# Side-chain changes in a minibinder directed at an oomycete RNase H-like domain protein

The target was a reverse transcriptase/retrotransposon-derived RNase H-like domain-containing protein from Oomycota, possibly a single domain of it, with the sequence: MFGVDEIPVLGDFVGINGCRVDPAKVEAVTTWPTPQTVSELRSWLGLATYLHKFSKNFASIARPLSALLAKDVPWAWTDECQSAFDGIKTSLIEAPVLALPDFSRPFSVVCDASIQGIGCCLMQEDVSGMNRPVSYQSRQLRAAERNYPVHDLELLAVKYALVKFRIDLLGSKPFVVYTDHASLKYAVK

The starting binder, a 66-residue minibinder, had the sequence: DDDEKESLIEMLVELMEFIFDMMREIIEEAKKNGNEDDERVRAQLKFLQSLLVRIIKRMQYYNDNN

Folding the sequences together gives this model.
């Protein structure tokens, strides 16, 4: 029994309905003024990145900001930067309560890929049969990966998901992976 | 270009190796628990095997279409 609905565990809030982002950290991220320097952006983005498991497609949304932090890039806060900054705030405000993993039940993984990046979500059905996210992972594409055919980019996303969720997937129960079979059909031809 | 193709084939090989490692762990755990005939264990292994077949076909395509 918790004195409040949830308690902090390793920087997350855990309760009977799952795990949600620490509201103090969300408030800090969302009330942060628009960065005016590389140093301010790095500080803000560091905090936001810590919360990435709650944010679908975090890496893709963050791309214009990550690009601004690259070596020898002049500081220029573009409309794309502002949209990314606001988009990350919105993603964390709207973040779902993540299901706590239940290793007595099967997991599933949903993968996606685009020219913006690759992402995946570890999923599990709750007791009512509703499929709920457990964790999001995403990253930007490397230079060599940007021109992969779609089918191989989807396999890259599968590889990324298996690596990131290996422990959860190899727990005490067998898992199920959901992939885009249509894309793999074209690859076979 | 050649760097992109080399990167892609390396990714496919790494994925295949990772899947083999996962299958090995699943089999070892099933033997330890006496669960080798469990339908979920077999379904999990069958899925990973089908993924390996798809990866091998992608690698063959690239080897055949230099």
């Amino acid at each position: 029994m918790f004195g409040v609905d949830e308690i902090p565990v390793l920087g997350d809030f855990v309760g009977i309905n799952g795990c949600r982002v620490d509201p103090a950290k969300v408030e800090a991220v969302t009330t942060w003024p628009t960065p005016q320097t590389v140093s301010e952006l790095r500080s803000w983005l560091g905090l936001a990145t810590y919360l990435h498991k709650f944010s679908k497609n975090f890496a893709s949304i963050a791309r214009p900001l990550s690009a601004l932090l690259a070596k020898d890039v002049p500081w220029a806060w573009t409309d794309e930067c502002q949209s990314a900054f606001d988009g990350i705030k919105t993603s964390l405000i709207e973040a779902p309560v993540l299901a706590l993993p239940d290793f007595s039940r099967p997991f599933s993984v949903v993968c996606d890929a685009s020219i913006q990046g690759i992402g995946c979500c570890l999923m599990q059905e709750d007791v009512s049969g509703m499929n709920r996210p457990v964790s999001y992972q995403s990253r930007q594409l490397r230079a060599a990966e940007r021109n992969y055919p779609v089918h191989d980019l989807e396999l890259l996303a599968v590889k990324y998901a298996l690596v990131k969720f290996r422990i959860d997937l190899l727990g005490s129960k067998p898992f199920v992976v959901y992939t885009d079979h249509a894309s793999l059909k074209y690859a076979v031809k | 270009d050649d760097d992109e193709k080399e990167s892609l084939i390396e990714m496919l090989v790494e994925l295949m190796e990772f899947i083999f490692d996962m299958m090995r762990e699943i089999i070892e755990e099933a033997k330890k628990n006496g669960n080798e005939d469990d339908e979920r264990v077999r379904a999990q292994l069958k899925f990973l095997q089908s993924l390996l077949v798809r990866i091998i076909k992608r690698m063959q395509y690239y080897n055949d279409n230099n």

The site comprised a helical stretch of the target from His151 to Leu170 and the segments on either side, including Asn147, Tyr148, Pro174 and Phe175. Its helical surface mixed nonpolar residues, such as Leu155, Leu162 and Leu170, with the charged Asp152, Lys159 and Arg166. The binder met it with two helices, the first contributing residues from Glu4 to Ile26 and the second from Arg40 to Tyr62. All structures and binding effects described here were predicted by computation, and none was measured in a laboratory.

Each candidate was made from the best design so far and compared with it. Changes such as those written in one-letter code below always refer to the binder.

Candidate 1. With L15S and F18H made together, computed binding went down. In the binder's first helix, Leu15 had rested against target Leu155 and Lys159, and Phe18 against Leu162, Val163 and Arg166. The altered binder could not be placed on the target reliably, so its contacts were unknown. Replacing neighboring hydrophobic side chains with smaller, polar ones probably weakened the nonpolar face of the helix, although their separate effects could not be told apart. The starting design was retained.

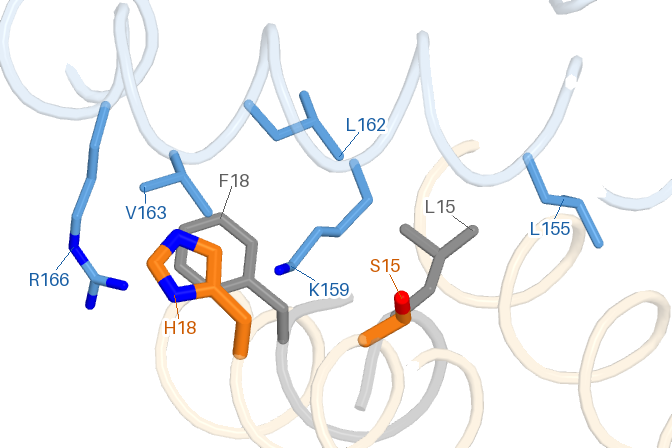
Changes L15S and F18H near target Leu155, Lys159, Leu162, Val163 and Arg166, with old side chains in gray, new ones in orange and target residues in blue. Here and below, any dashes link polar atoms that lie close in one sampled model; only those that persist from model to model count as bonds in the text.

Candidate 2. Y62H was favored by the calculation and became the best design so far. Near the end of the binder's second helix, His62 lay against target Asp152 and hydrogen-bonded to it, just as Tyr62 had. Binder Arg58 gained a contact with target Leu155. The smaller ring may have let this end of the helix settle more closely, but the nearly identical contacts explained little of the gain.

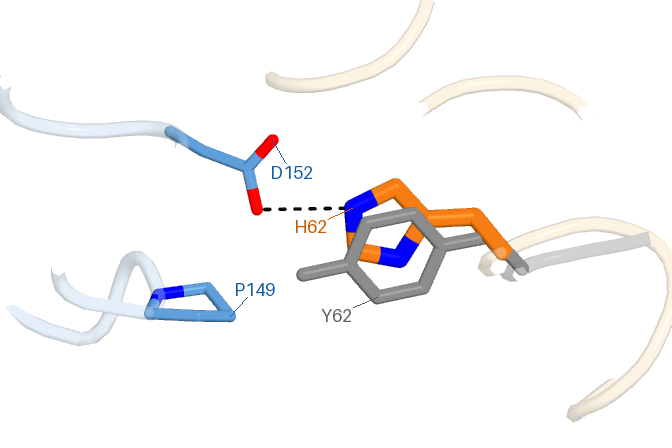
Change Y62H beside target Pro149 and Asp152.

Candidate 3. L15F raised computed binding and was carried forward. Phe15 kept the leucine's contacts with target Leu155 and Lys159 and also reached Val158 and Leu162. Binder Leu51 now met Val158 and Glu25 met Leu170, while Met22 lost Leu162 and Glu14 lost its packing against Lys159. The broad aromatic ring appeared to fill a nonpolar patch that leucine had covered only in part.

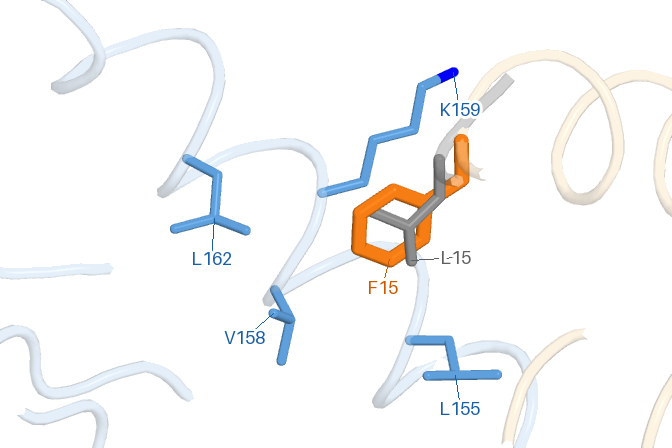
Change L15F among target Leu155, Val158, Lys159 and Leu162.

Candidate 4. After M11S, computed binding fell sharply, and the change was discarded. Met11, one turn before Phe15 in the binder's first helix, had spanned target Tyr148, Leu156 and the long side chain of Lys159. Ser11 only grazed Tyr148 and Lys159 and no longer reached Leu156. A short, polar side chain probably left empty the space that methionine had filled.

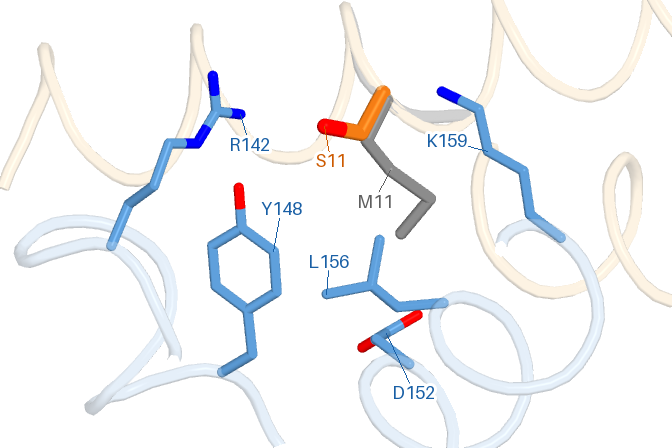
Change M11S near target Tyr148, Asp152, Leu156 and Lys159.

Candidate 5. Q44N left computed binding about the same and was not adopted. In the binder's second helix, Gln44 had lain against target Pro174 and Phe175. Asn44 preserved both contacts and added a hydrogen bond to the Phe175 backbone. That bond brought no evident benefit, perhaps because polar groups at a loop surface can bond to water equally well.

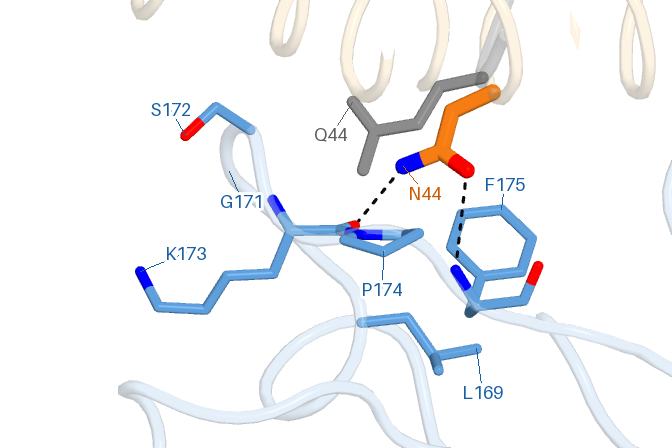
Change Q44N beside the target segment from Leu169 to Phe175.

Candidate 6. The pair F15L and K32R was disfavored by the calculation and set aside. Leu15 still touched target Leu155 and Lys159 but gave up Val158 and Leu162, and binder Leu51 also lost Val158. Met22 regained Leu162 and Gln44 formed a hydrogen bond to the Phe175 backbone. Neither lysine nor arginine at binder position 32 made lasting contact with the target. The return to leucine was the likelier cause, since it undid the single change favored in candidate 3.

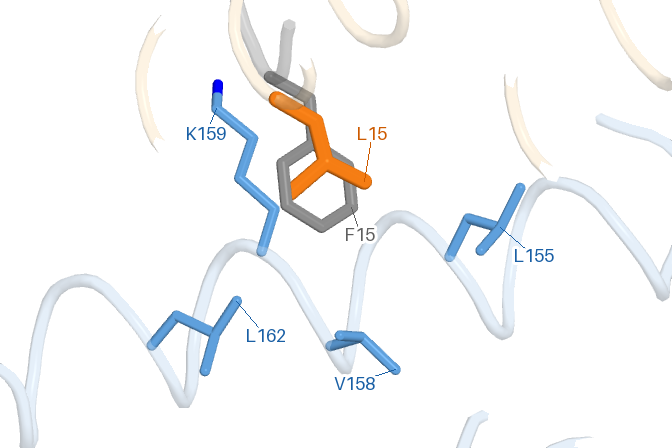
Change F15L among target Leu155, Val158, Lys159 and Leu162.

Candidate 7. R54I had no appreciable effect on computed binding and was not kept. Arg54, in the binder's second helix, had touched target Leu155 and hydrogen-bonded to Tyr186 and the backbone of Ser183. Ile54 retained only the Leu155 contact. This suggested that the arginine's hydrogen bonds added little, or that a more hydrophobic neighbor for Leu155 made up for their loss.

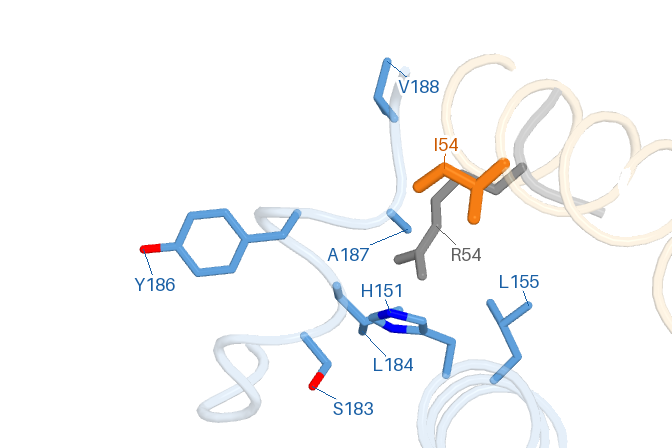
Change R54I near target Leu155, Ser183 and Tyr186.

Candidate 8. The calculation strongly disfavored L8F, which was dropped. Leu8, early in the binder's first helix, had fitted against target Tyr148 and Asp152, with a backbone hydrogen bond to Tyr148. Phe8 still touched Tyr148 but lost that bond and the Asp152 contact, and binder Glu4 lost Ala144. New contacts from binder Ser50 to Tyr186 and Arg54 to Ser183 did not compensate. The ring was probably too bulky here and shifted the helix.

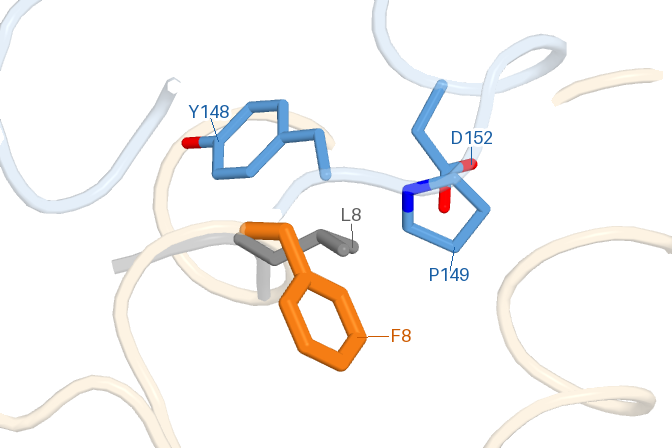
Change L8F beside target Tyr148, Pro149 and Asp152.

Candidate 9. With E4G, computed binding was essentially unchanged, and the best design so far stood. Binder Glu4 had touched target Ala144 and Asn147 and hydrogen-bonded to the latter, whereas Gly4 merely brushed Ala144 and Tyr148. Since the whole side chain could go, these contacts at the start of the helix seemed to contribute little.

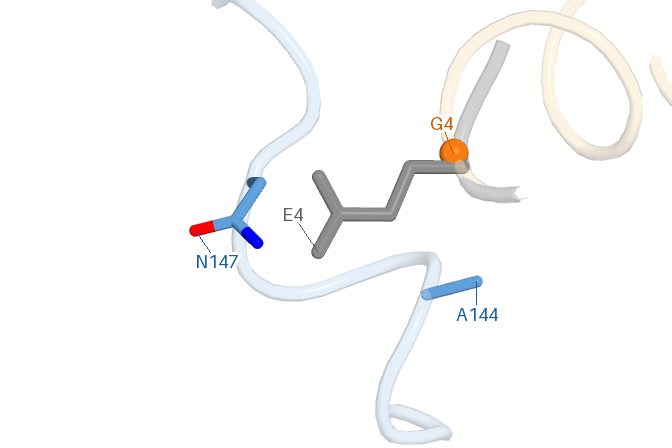
Change E4G near target Ala144 and Asn147.

Candidate 10. E14Y was neither favored nor disfavored, so glutamate stayed. Binder Glu14 had formed a salt bridge with target Lys159, and Tyr14 leaned against the same lysine instead. Either the ring's contact replaced the charge pair or neither interaction mattered much.

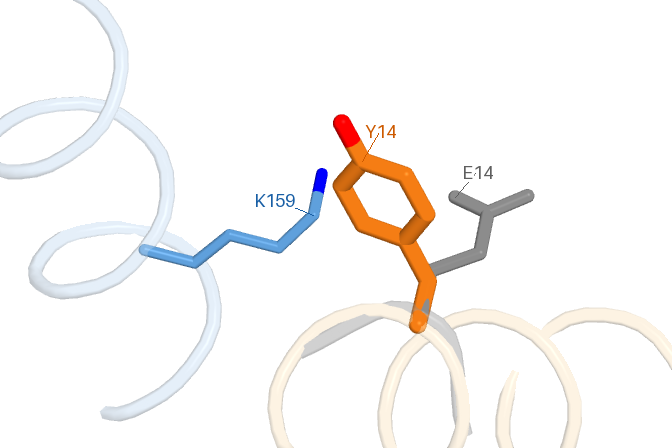
Change E14Y beside target Lys159.

Candidate 11. E14D likewise made little difference to computed binding and was not taken forward. Binder Asp14 kept the negative charge but, being one methylene shorter, scarcely reached target Lys159. With the salt bridge gone and nothing evident in its place, the simplest reading of both substitutions was that the bridge was dispensable.

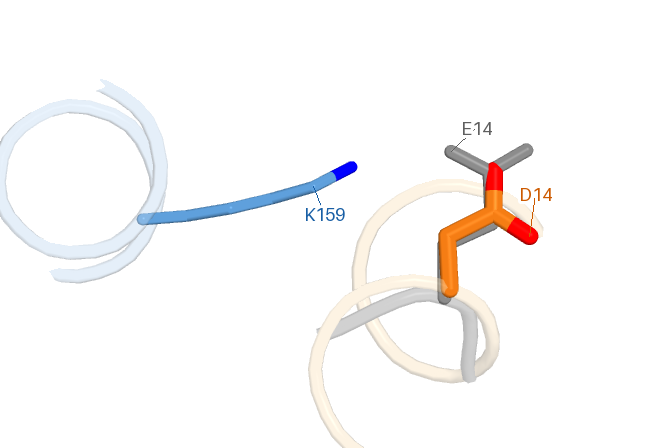
Change E14D beside target Lys159.

Candidate 12. F15M lowered computed binding steeply, and Phe15 was retained. Met15 touched target Leu155, Leu156 and Lys159 but missed Val158 and Leu162. Binder Met11 and Glu14 lost their interactions with Lys159 and Glu4 lost Ala144, while Phe18 gained Lys159, Met22 gained Arg166 and Arg40 gained Ser172. Hydrophobicity alone was apparently insufficient: the flexible chain did not reproduce the ring's shape, and the contacts around it rearranged.

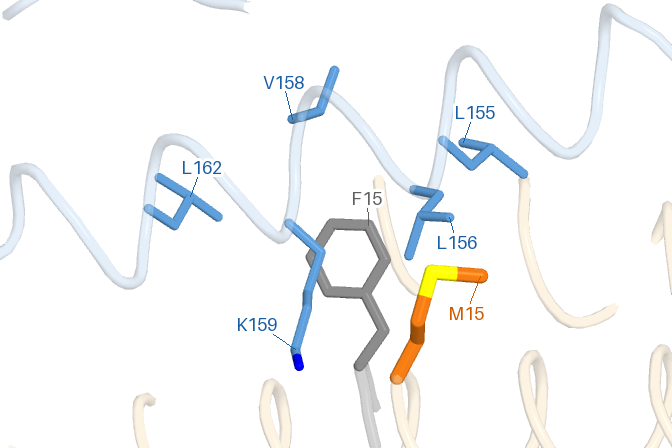
Change F15M among target Leu155, Leu156, Val158, Lys159 and Leu162.

Candidate 13. Computed binding held level with A43L, which was not adopted. Ala43, in the binder's second helix, had touched target Val188, but the larger Leu43 found no stable partner on the target. The added hydrophobic bulk thus covered no new target surface, and the Val188 contact appeared to be minor.

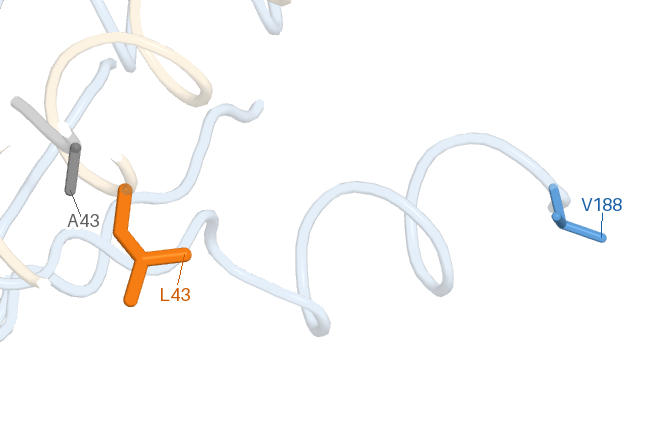
Change A43L near target Val188.

Candidate 14. E4V combined with F47T gave about the same computed binding, and neither was carried forward from this candidate. Binder Val4 still touched target Asn147 but lost the hydrogen bond and the Ala144 contact, in keeping with the tolerance seen for glycine. In the second helix, Phe47 had lain against target Phe175, Val177 and Tyr186, whereas Thr47 made only a glancing contact with Val188. Unless the changes offset each other, this ring contributed less than its contacts suggested.

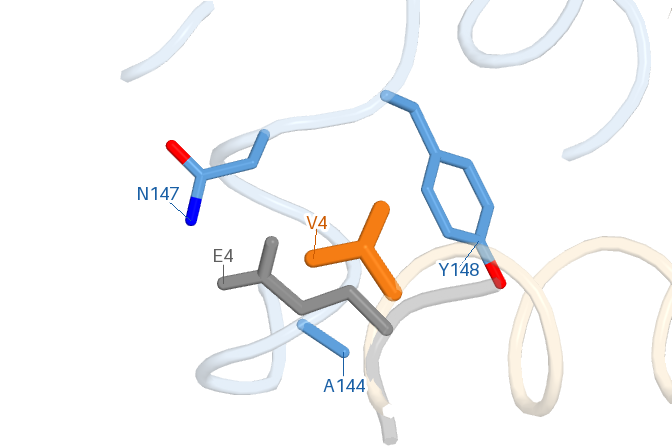
Change E4V near target Ala144, Asn147 and Tyr148.

Candidate 15. F15Y produced a large drop in computed binding and was rejected. Tyr15 touched target Leu155 and Lys159 and hydrogen-bonded to their backbone, but lost Val158 and Leu162. Contacts from binder Glu4 to Ala144, Met11 to Lys159 and Glu25 to Leu170 also disappeared. The added hydroxyl probably kept the ring from seating in the nonpolar patch. As with methionine, the disturbance extended to Met11, which may explain why both fared so poorly.

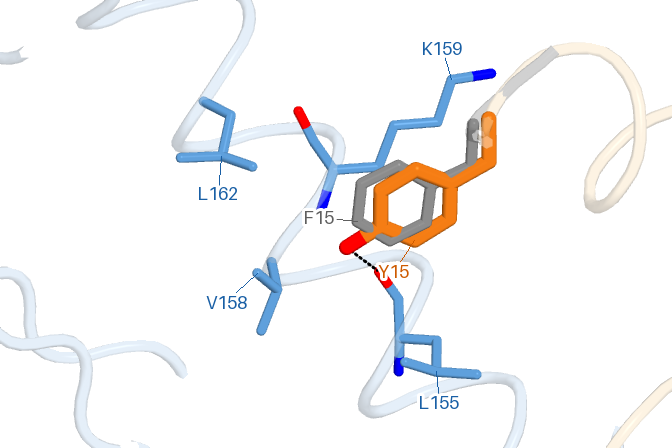
Change F15Y among target Leu155, Val158, Lys159 and Leu162.

Candidate 16. The calculation was indifferent to S7V, and serine was kept. Ser7, in the binder's first helix, had hydrogen-bonded to target Tyr148, including through the backbone. Val7 touched Ala144 instead. This position seemed able to exchange its polar interactions for a small nonpolar contact at little cost.

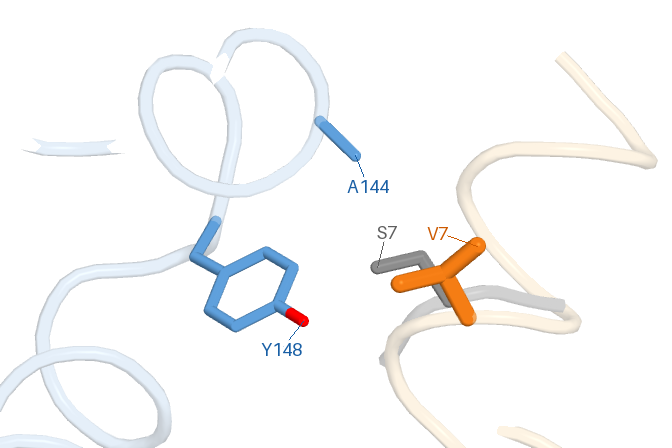
Change S7V near target Ala144 and Tyr148.

Candidate 17. When R40D and F47T were made together, computed binding went up, and both entered the best design so far. Binder Arg40 had touched target Pro174; Asp40 kept that contact and also met Lys173, forming a salt bridge. Thr47 retained Phe175 but gave up Val177 and Tyr186. Between them, binder Ala43 gained Pro174, and Gln44 traded its Phe175 contact for hydrogen bonds to the backbone of Leu169 and Gly171. An acid should suit a neighboring lysine better than arginine does, and the smaller threonine may have let the helix shift along the loop. F47T had brought no gain alongside E4V, but R40D was never tested alone, so the improvement could be assigned only to the pair.

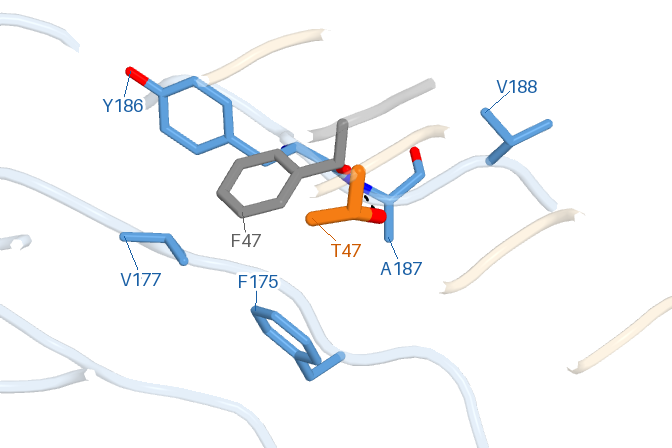
Change F47T near target Phe175, Val177, Tyr186 and Val188.

Candidate 18. R58Y was heavily disfavored by the calculation and was not retained. Arg58, in the binder's second helix, had lain along target His151 and Leu155 and formed a salt bridge with Asp152. Tyr58 touched all of these residues and hydrogen-bonded to Asp152, but the charge pair was gone, and binder His62 lost its packing against Asp152. A neutral, rigid ring appeared to be a poor substitute for a flexible cation beside this carboxylate.

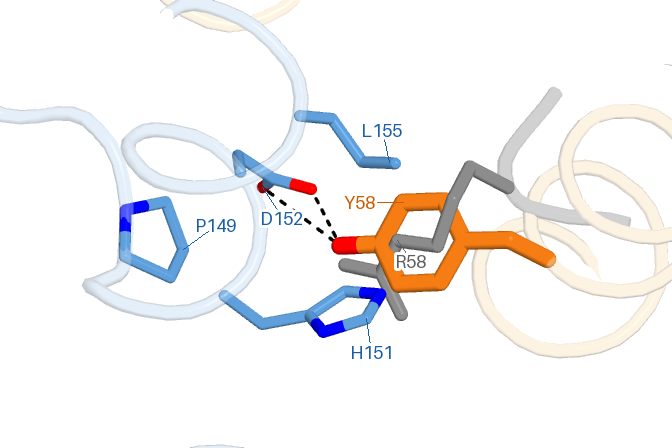
Change R58Y near target His151, Asp152 and Leu155.

The best design overall was candidate 17, which carried L15F, R40D, F47T and Y62H. Its computed binding was far above that of the starting design, and its interface was predicted with confidence. Its sequence was: DDDEKESLIEMLVEFMEFIFDMMREIIEEAKKNGNEDDEDVRAQLKTLQSLLVRIIKRMQYHNDNN

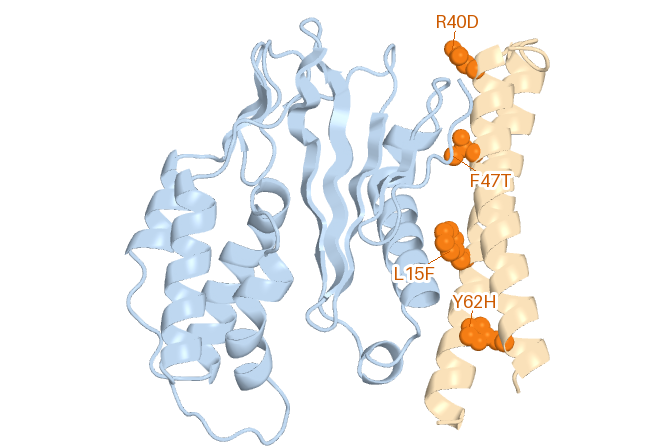
The final complex, with the target in pale blue, the binder in pale orange and the side chains changed by L15F, R40D, F47T and Y62H as orange spheres.

Taken together, the predictions favored a closely fitted hydrophobic stripe on the binder's first helix: leucine at position 8 against target Tyr148 and Asp152, methionine at 11 reaching Leu156, and phenylalanine at 15 covering Leu155, Val158 and Leu162. Phe18, Met22 and Ile26 continued the stripe toward Leu170, although none was tested alone. On the second helix, the calculation favored arginine at 58 and histidine at 62, both facing target Asp152, and aspartate at 40 together with threonine at 47 along the loop from Lys173 to Phe175.

Binder positions 4, 7, 14, 43, 44 and 54 tolerated the substitutions tried, and hydrogen bonds or salt bridges gained or lost in those substitutions made little predicted difference. The choices to avoid, by these predictions, were phenylalanine at 8, a short polar residue at 11, polar residues at 15 and 18 together, a neutral ring in place of Arg58, and replacing Phe15 with leucine or, especially, methionine or tyrosine.